Reading an antibody interface with an archaeal MarR family regulator

The starting design is an antibody Fv modelled against a MarR family transcriptional regulator from Halobacteria. All structures and binding effects here come from computation, and none is an experimental finding.

Target: MFSDEPRSLPDWIERGYEILSSEIMEGGHGEGLPRDSARDTLIGHEDFPDNPDDAEYAIDQLLNSGWLYEVAGKLRITTPEE

Starting design: VH: QVQLQHSGGGLEQPGGSLRISCAASGFTFSKYPMSWVRQAPGKGLQWVSTIRPDGSPTHYADSVRGRFTVSRDTSKNMVYLQMNSLRVEDTALYYCVKEKGRSTFWGQGTLVTVSS VL: DIQMTQSPATLSVSPGETVTLSCRASQSISKYVAWYRHKAGQAPMILVSGASKLASGAPARFSGSGYGTEFTLTITSLQSEDFAVYYCLQYDSYPYTFGQGTKVEVK

Backbone model:
Amino acid sequence: MFSDEPRSLPDWIERGYEILSSEIMEGGHGEGLPRDSARDTLIGHEDFPDNPDDAEYAIDQLLNSGWLYEVAGKLRITTPEE
Amino acid sequence: QVQLQHSGGGLEQPGGSLRISCAASGFTFSKYPMSWVRQAPGKGLQWVSTIRPDGSPTHYADSVRGRFTVSRDTSKNMVYLQMNSLRVEDTALYYCVKEKGRSTFWGQGTLVTVSS
Amino acid sequence: DIQMTQSPATLSVSPGETVTLSCRASQSISKYVAWYRHKAGQAPMILVSGASKLASGAPARFSGSGYGTEFTLTITSLQSEDFAVYYCLQYDSYPYTFGQGTKVEVK
């Protein structure tokens, strides 16, 4: 069990985490993903609801749960200790 | 294939209550928000309510807020609209909608008639 | 609530013509507009979402454009099934709202 992972989030929000994690790893190198870009990434994905209110809600849930964190308007993955 | 099967429509008196239902199949129900949209006779389309994939939070048009309650049961692939304090103006064909952009899908609707 | 205003209210045209329908939002909604065709006796059919993305199964003669407050749907070479009522829908923020509709009728 990862120490910083919440015990349960709804499956559709966990799918959002997977989508954003993939985008951060492939597109960003240490700066994180701007929040507006994260919302657009979720809305554009076939496995996620495509309205902006649901995308913002999912991002808020991921931030509040500690699965992501935000620095200067950019989202980053909460990584476990190596 | 996506299917949305309606049930529960009918005739009620003003002030009465009615529950309409939508059974979903052919897609992963828990991934998608579901909506109700209605059309009164001779009128345009009106969005009524939406429920997120996990059942919360819910959203309503102003004209139904406080009288209608949307809910879903993921174990049964069902969406419900509980309609209380019905008014003649609630008379409409009610559509269940699977929300997903380019692949949004609408059921055939169920008629609710409110008259004395 | 965001108001969606469609114009014209009614459009009388002949088969084979190209038409452009308009939809204006009372505030910016970015690209979060969908367009529907509604033929009497049928469920509404989505044509375009995200202002410009053609829906799955929608005929290629439909195209959308716009951003912010002004949106259009273009139908090239009108077919018999295109004489119907068309709605725009904003899905930027709840409550979602439809325009009042544009009726496209045979001249």
């Amino acid at each position: 069990m990862f120490s910083d992972e919440p015990r349960s989030l709804p499956d559709w929000i966990e799918r959002g985490y997977e989508i954003l994690s993939s985008e951060i790893m492939e597109g960003g190198h240490g700066e994180g993903l701007p929040r507006d870009s994260a919302r657009d990434t979720l809305i554009g994905h076939e496995d996620f609801p495509d309205n902006p209110d649901d995308a913002e809600y999912a991002i808020d849930q991921l931030l509040n749960s500690g699965w992501l964190y935000e620095v200067a308007g950019k989202l980053r993955i909460t990584t476990p200790e190596e | 294939q996506v299917q949305l099967q309606h049930s529960g429509g009918g005739l009620e008196q003003p002030g009465g209550s009615l529950r309409i239902s939508c059974a979903a199949s052919g897609f992963t129900f828990s991934k998608y928000p579901m909506s109700w949209v209605r059309q009164a006779p001779g009128k345009g389309l009106q969005w009524v309510s939406t429920i997120r994939p996990d059942g919360s939070p819910t959203h309503y048009a102003d004209s139904v807020r406080g009288r209608f309650t949307v809910s879903r049961d993921t174990s049964k692939n069902m969406v419900y609209l509980q309609m209380n304090s019905l008014r003649v103006e609630d008379t409409a064909l009610y559509y269940c909608v699977k929300e997903k952009g380019r692949s949004t899908f609408w059921g055939q609707g169920t008629l609710v008639t409110v008259s004395s | 609530d965001i108001q969606m205003t469609q114009s014209p209210a009614t459009l009388s045209v002949s088969p084979g013509e190209t038409v452009t329908l308009s939809c204006r939002a009372s505030q910016s909604i970015s690209k979060y507009v969908a367009w529907y065709r509604h033929k009497a006796g049928q469920a509404p059919m989505i044509l375009v979402s995200g202002a410009s993305k053609l829906a799955s199964g929608a005929p290629a003669r439909f195209s959308g454009s716009g951003y912010g407050t002004e949106f259009t749907l273009t139908i090239t070479s009108l077919q018999s099934e295109d004489f119907a009522v068309y709605y725009c829908l904003q899905y930027d923020s709840y409550p979602y709202t439809f325009g009042q509709g544009t009726k496209v009728e045979v001249k």

Binder residues carry H: or L: for the heavy or light chain and are numbered sequentially along each; target residues have no prefix.

The Fv sits on an acidic surface of helices and loops. In CDR-H1, H:Lys31 pairs with Asp47 and H:Pro33 rests on Pro49. In CDR-H2, H:Arg52 forms a salt bridge with Asp54, hydrogen-bonds to the Asp53 backbone and lies against Trp12 and Tyr57. From CDR-H3, H:Lys100 bonds to the backbone of His45 and Phe48. L:Tyr32 covers Ile43 and Pro52, L:Tyr91 and L:Tyr96 meet Asn51, and L:Tyr94 meets Asp53. Each variant is built on the working design, the best so far, and compared with it.

Is H:p.Arg52Lys + H:p.Pro53Leu + H:p.Asp54Leu + H:p.Arg102Asn a tighter or a looser binder than the working design? Prediction: much looser. The variant has no reliable placement, so its contacts are unknown. Lysine keeps the charge at H:52 but lacks arginine's flat, hydrogen-bonding end, and H:Pro53 and H:Asp54 also adjoined Trp12. Remodelling this stretch may cost more than the loss of H:Arg102, which only grazed Asp50.

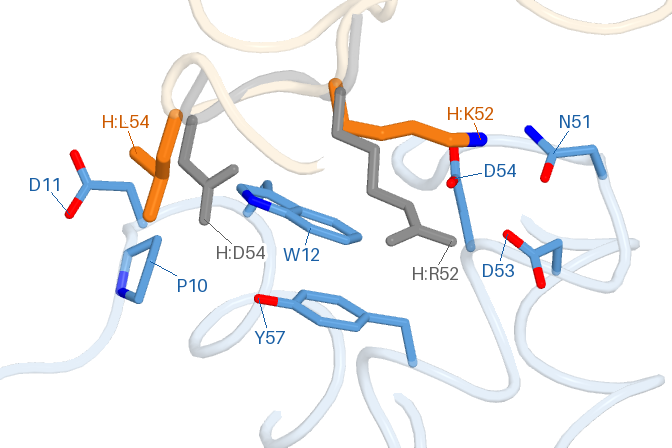
H:p.Arg52Lys and H:p.Asp54Leu laid onto the starting pose near Trp12, Asp54 and Tyr57, with old side chains gray, new ones orange and target residues blue. Each close-up shows one of several predicted models, with close polar atoms joined by dashes; some don't hold up in repeat predictions, and the text doesn't count them.

After H:p.Lys31Asp + L:p.Tyr91Val, how well does the Fv bind? Prediction: probably far less well, with no trustworthy pose. Aspartate cannot keep the salt bridge to Asp47, and valine is much shorter than the ring that met Asn51. Either change, or their combination, could be responsible.

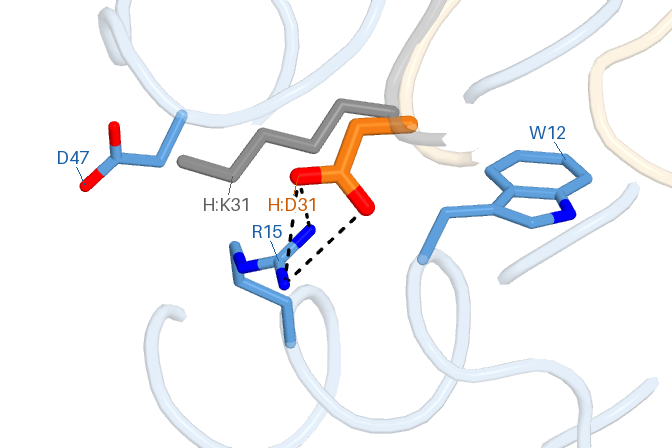
H:p.Lys31Asp with target Trp12, Arg15 and Asp47.

Would H:p.Ser56Leu + H:p.Lys100Met outcompete the working design? Prediction: no, plausibly it would lose. Its position on the target is uncertain. H:Ser56 only brushed Tyr57, so the likelier cost is at H:100, where methionine cannot donate lysine's hydrogen bonds to the His45 and Phe48 backbone.

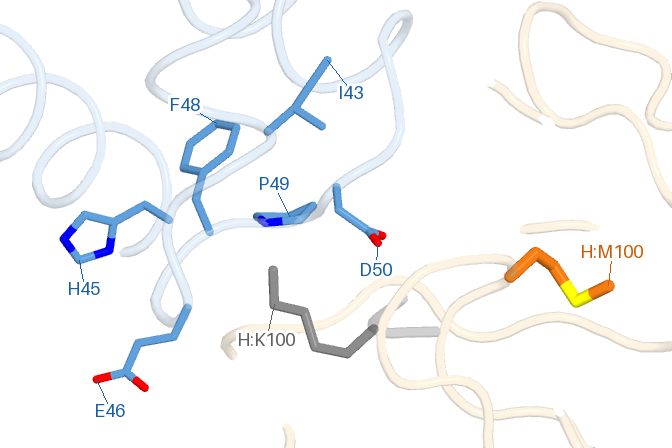
H:p.Lys100Met laid onto the starting pose near His45, Glu46 and Phe48.

True or false: H:p.Lys31Asp + H:p.Arg52Tyr + H:p.Lys100His + L:p.Tyr32Phe would outperform the working design. Prediction: true, by a wide margin, and it becomes the working design. The pose shifts. H:Tyr52 replaces the salt bridge with hydrogen bonds to the side chain and backbone of Asp54, and lies along Asp53 and Tyr57. H:His100 settles against Trp12 and Pro49, while L:Phe32 still covers Ile43 and Pro52. H:Asp31 meets Pro10 and bonds through its backbone to Trp12, despite the like charge of nearby Asp11.

Elsewhere, H:Pro53 moves from Trp12 to Tyr57, the H:Gly101 backbone bonds to Asp54, and L:Tyr91 bonds to the Asp50 backbone. Shape and hydrogen bonding seem to outweigh the lost positive charges, though no substitution can be credited alone. H:Asp31 also appeared in an earlier losing variant, so its company evidently matters.

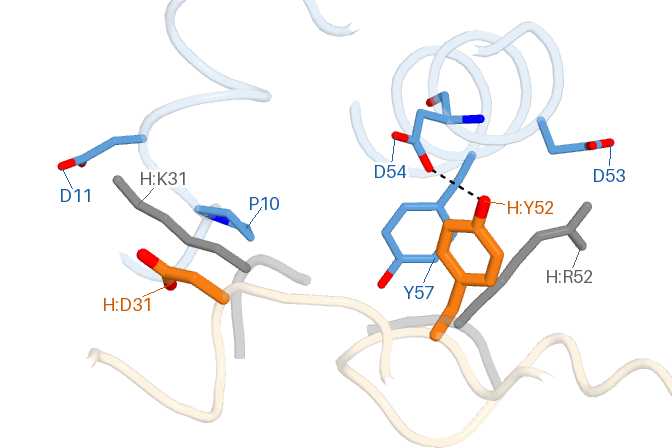
H:p.Arg52Tyr and H:p.Lys31Asp near Pro10, Asp11, Asp54 and Tyr57, with the starting binder laid onto the variant's pose.

Does H:p.Asp54Tyr + H:p.His100Leu make a tighter or a looser binder? Prediction: much looser. H:54 trades its hydrogen bond to Tyr57 for contact with Arg7, and H:Leu100 leaves Trp12 and Pro49, merely skimming Asn51. H:Tyr52 and H:Gly101 lose bonds to Asp54. New contacts from H:Pro53 and H:Arg102 apparently do not compensate.

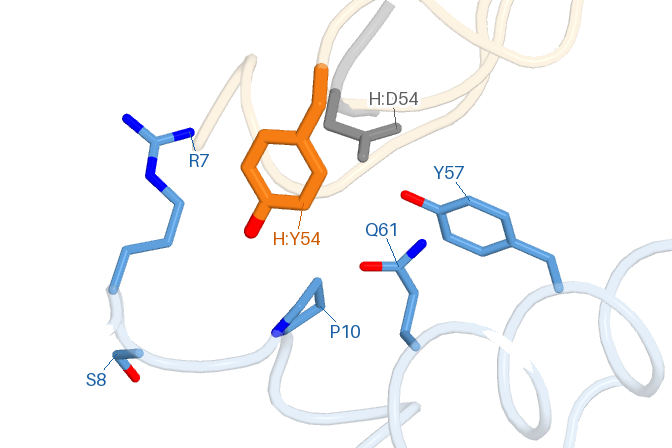
H:p.Asp54Tyr with target Arg7, Tyr57 and Gln61.

How well does the Fv bind after L:p.Ser49Thr + L:p.Gly50Gln? Prediction: probably far less well. These framework and CDR-L2 positions go from grazing Asp50 to hydrogen-bonding with it, but H:Gly101 loses its bond to Asp54 and L:Tyr91 its bond to the Asp50 backbone. The added bulk may displace the target's loop, gaining local bonds at the expense of the wider fit.

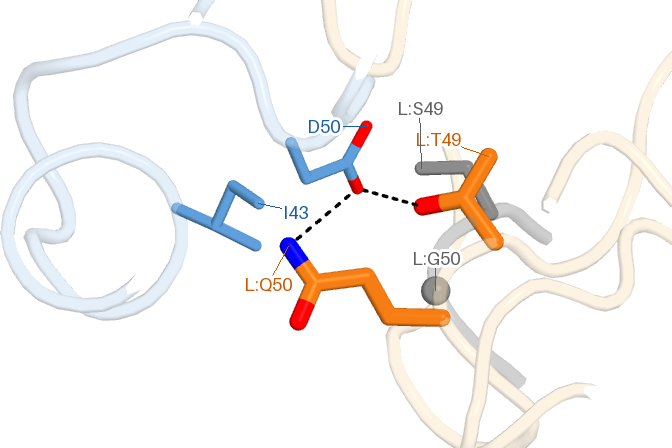
L:p.Gly50Gln and L:p.Ser49Thr with target Ile43 and Asp50.

Would H:p.Tyr52Phe + H:p.His100Phe + L:p.Phe32Leu + L:p.Tyr91Ile win the target from the working design? Prediction: no, plausibly it would lose badly. No dependable pose emerges. The variant removes polar groups facing Asp54 and the Asp50 backbone, the imidazole beside Trp12, and the ring over Ile43 and Pro52. Purely hydrophobic replacements may suit this polar surface poorly.

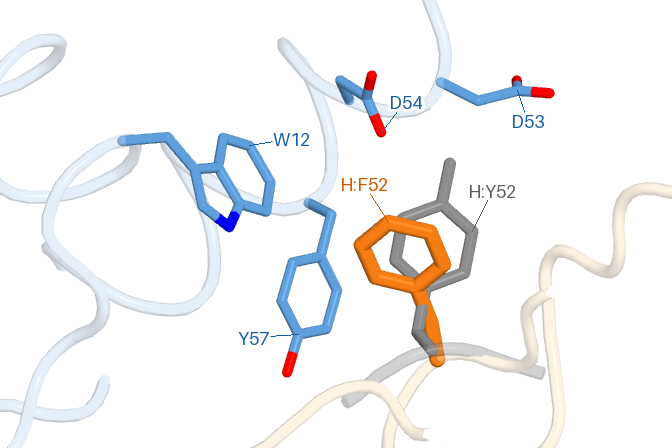
H:p.Tyr52Phe with target Trp12, Asp53, Asp54 and Tyr57.

True or false: H:p.Asp31Ser + H:p.Tyr52Leu would bind better than the working design. Prediction: false, it would fall far short, and its placement is unresolved. Serine could in principle keep the backbone bond to Trp12. Leucine offers neither a hydroxyl for Asp54 nor a ring for Tyr57, making it the stronger suspect.

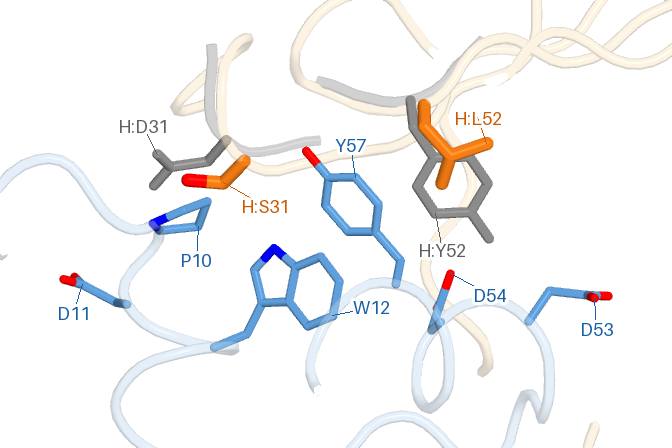
H:p.Tyr52Leu and H:p.Asp31Ser laid onto the working design's pose near Pro10, Trp12, Asp54 and Tyr57.

Is H:p.Asp31Lys + H:p.His100Leu + L:p.Phe32Leu + L:p.Asp92Phe tighter or looser? Prediction: much looser, without a credible pose. Lysine might complement Asp11, but the rings against Trp12, Pro49, Ile43 and Pro52 are gone, and a bulky one arrives where L:Asp92 just reached Pro52. Both leucines have appeared in other losing variants, which suggests those rings matter.

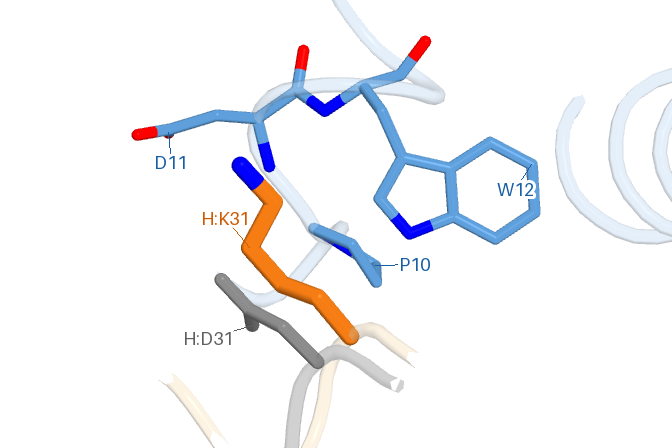
H:p.Asp31Lys laid onto the working design's pose near Pro10, Asp11 and Trp12.

With H:p.Pro33Leu + H:p.His100Phe + L:p.Phe32Glu + L:p.Tyr94Asp, how well does the Fv bind? Prediction: probably far less well. The complex cannot be placed with confidence. Repulsion is plausible, since L:Asp94 would face Asp53, and L:Glu32 would bring charge onto Ile43 and Pro52, close to Asp50. Both heavy-chain changes also disturb the surroundings of Trp12.

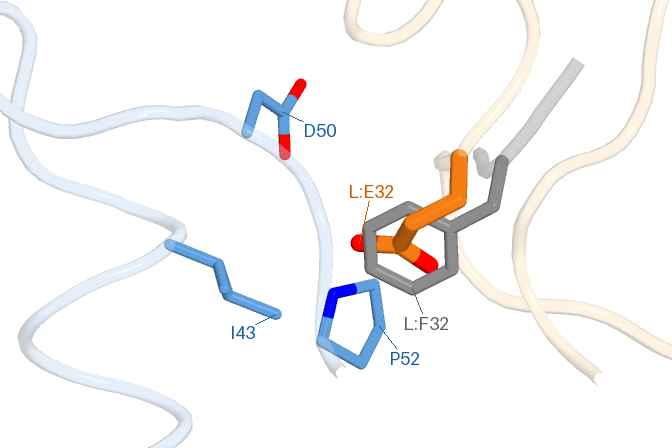
L:p.Phe32Glu with target Ile43, Asp50 and Pro52.

Would H:p.Pro57Thr + L:p.Tyr94Arg outcompete the working design? Prediction: yes, plausibly it would, and it becomes the working design. L:Arg94 forms a salt bridge with Asp53, which tyrosine only leaned on, while H:Thr57 keeps proline's contact with Tyr57. H:Pro33 closes on Trp12 and H:Pro53 on Pro10, although H:Asp54 gives up a hydrogen bond to Tyr57. The charge pair is the likeliest source of the gain, but it is not tested alone.

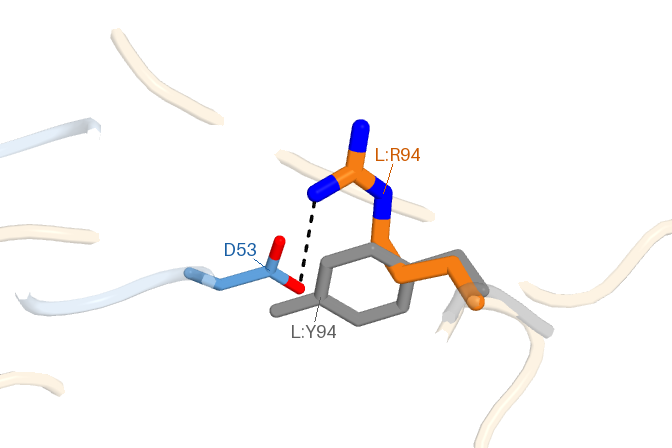
L:p.Tyr94Arg with target Asp53.

True or false: L:p.Lys31Asn + L:p.Tyr96Arg would outperform the working design. Prediction: false, it would underperform heavily. L:Tyr96 lay against Asp53 and hydrogen-bonded to it; arginine only skims Asn51 and Asp53, forming no salt bridge. L:31 loses its faint touch on Ile43 and Asp50, and L:Phe32 slips off Asp50. A positive charge near an aspartate seems to help only when the geometry allows pairing.

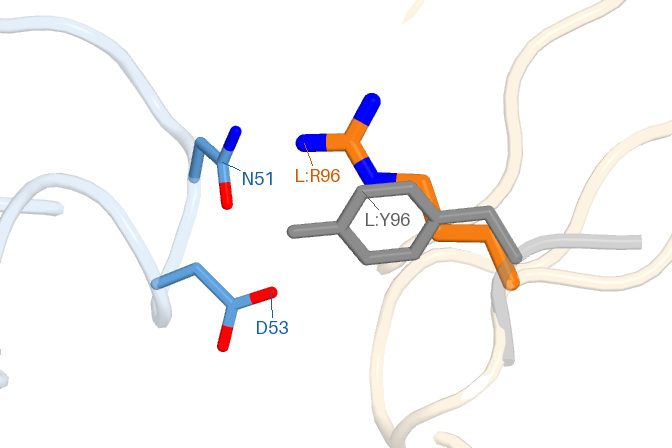
L:p.Tyr96Arg with target Asn51 and Asp53.

Is H:p.Asp31Asn + H:p.Asp54Pro + L:p.Phe32Trp + L:p.Tyr96Asp a tighter or a looser binder? Prediction: much looser. H:Asn31 keeps the Pro10 and Trp12 contacts without the like charge, and L:Trp32 keeps Ile43 and Pro52 but not Asp50. H:Pro54, however, loses the bonds that aspartate made to Tyr57 through its backbone and to Gln61. L:Asp96 swaps a hydrogen bond with Asp53 for like-charge proximity. These last changes probably dominate.

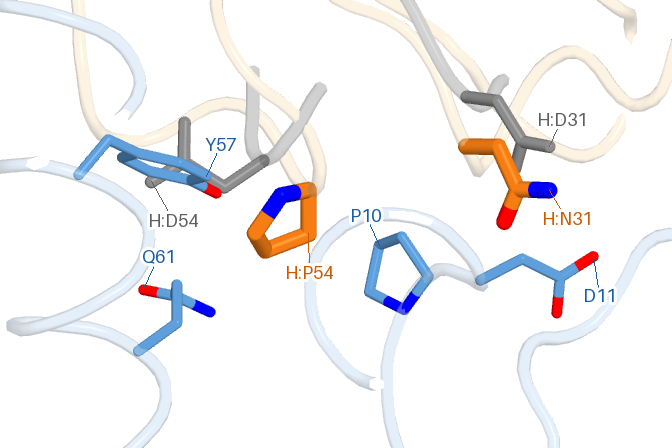
H:p.Asp31Asn and H:p.Asp54Pro with target Pro10, Asp11, Tyr57 and Gln61.

After H:p.Tyr32Pro + L:p.Ser49Val, how well does the Fv bind? Prediction: probably about as well as before, so the working design stays. H:Tyr32 had no steady contact, and proline only brushes Trp12. Valine grazes Asp50 as serine did. This tolerance at L:49 points to L:Gln50 as the likelier problem in the earlier light-chain pair.

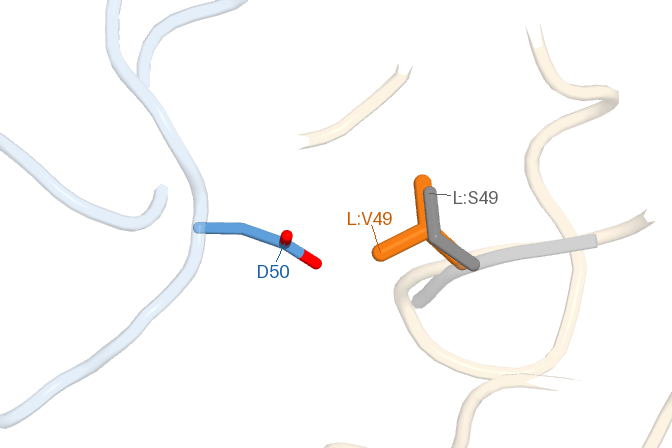
L:p.Ser49Val with target Asp50.

Would H:p.Asp54Glu + H:p.Gly101Phe + H:p.Arg102Pro + L:p.Tyr91Leu outcompete the working design? Prediction: plausibly not; they look evenly matched, and nothing is carried forward. H:Glu54 holds Tyr57 but loses Gln61, and L:Leu91 retains only light contact around Asp50 and Asn51. Meanwhile H:Phe101 spreads over Asp47, Phe48 and Pro49, and L:Lys31 and L:Ser49 engage Asp50. H:102 has no steady contact either way. Gains and losses seem to cancel.

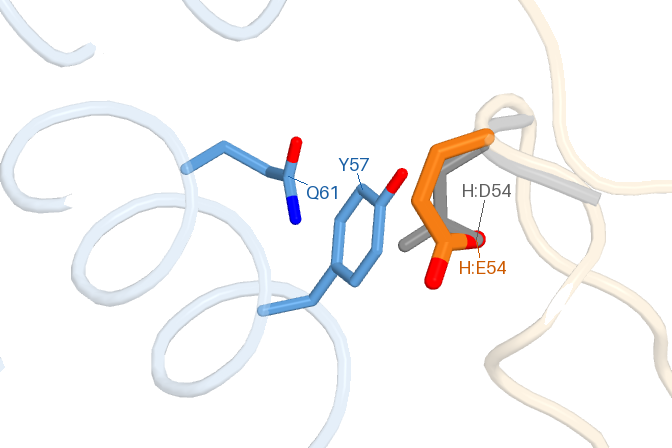
H:p.Asp54Glu with target Tyr57 and Gln61.

True or false: H:p.Asp31Pro + H:p.Tyr32Arg would outperform the working design. Prediction: false, the two would roughly tie, and the working design stands. Proline preserves the Pro10 contact and the backbone bond to Trp12, suggesting that aspartate's charge is dispensable. H:Arg32 reaches Trp12 as H:His100 lets go of it, an apparently even exchange.

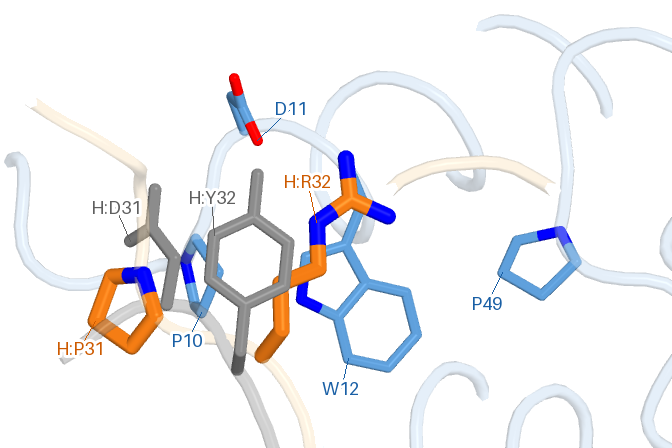
H:p.Asp31Pro and H:p.Tyr32Arg with target Pro10, Asp11, Trp12 and Pro49.

The best design overall carries H:p.Lys31Asp + H:p.Arg52Tyr + H:p.Pro57Thr + H:p.Lys100His + L:p.Tyr32Phe + L:p.Tyr94Arg. It is predicted to bind far better than the starting design, and its interface is modelled with confidence.

Final design: VH: QVQLQHSGGGLEQPGGSLRISCAASGFTFSDYPMSWVRQAPGKGLQWVSTIYPDGSTTHYADSVRGRFTVSRDTSKNMVYLQMNSLRVEDTALYYCVKEHGRSTFWGQGTLVTVSS VL: DIQMTQSPATLSVSPGETVTLSCRASQSISKFVAWYRHKAGQAPMILVSGASKLASGAPARFSGSGYGTEFTLTITSLQSEDFAVYYCLQYDSRPYTFGQGTKVEVK

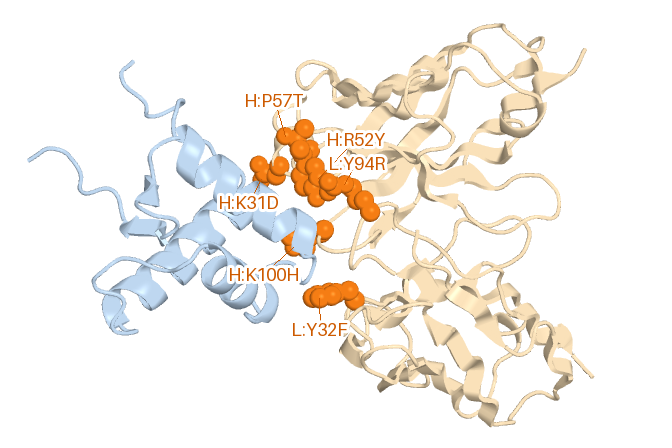
The whole final complex, target pale blue and binder pale orange, with side chains that differ from the start as orange spheres.

For this target, the predictions favor rings on the exposed nonpolar patches and well-placed partners for the aspartates, though every inference rests on combined substitutions. On the heavy chain, that means tyrosine at H:52 for Asp54 and Tyr57, histidine at H:100 for Trp12 and Pro49, and aspartate or glutamate at H:54, with its backbone bonded to Tyr57. H:Pro33 and H:Pro53 add contact with Trp12, Pro10 and Tyr57, while H:31 seems to need its backbone bond to Trp12 more than a particular charge. On the light chain, they favor phenylalanine at L:32 over Ile43 and Pro52, and arginine at L:94 with tyrosine at L:96 for Asp53. L:Tyr91 meets Asp50 and Asn51, although leucine is tolerated alongside other changes.

The predictions disfavor acidic side chains facing Asp53 or the Ile43 patch, purely hydrophobic replacements at H:52 and H:100, and probably bulk at L:50. Although the target is acidic, they give no support to adding positive charge where it cannot form a pair.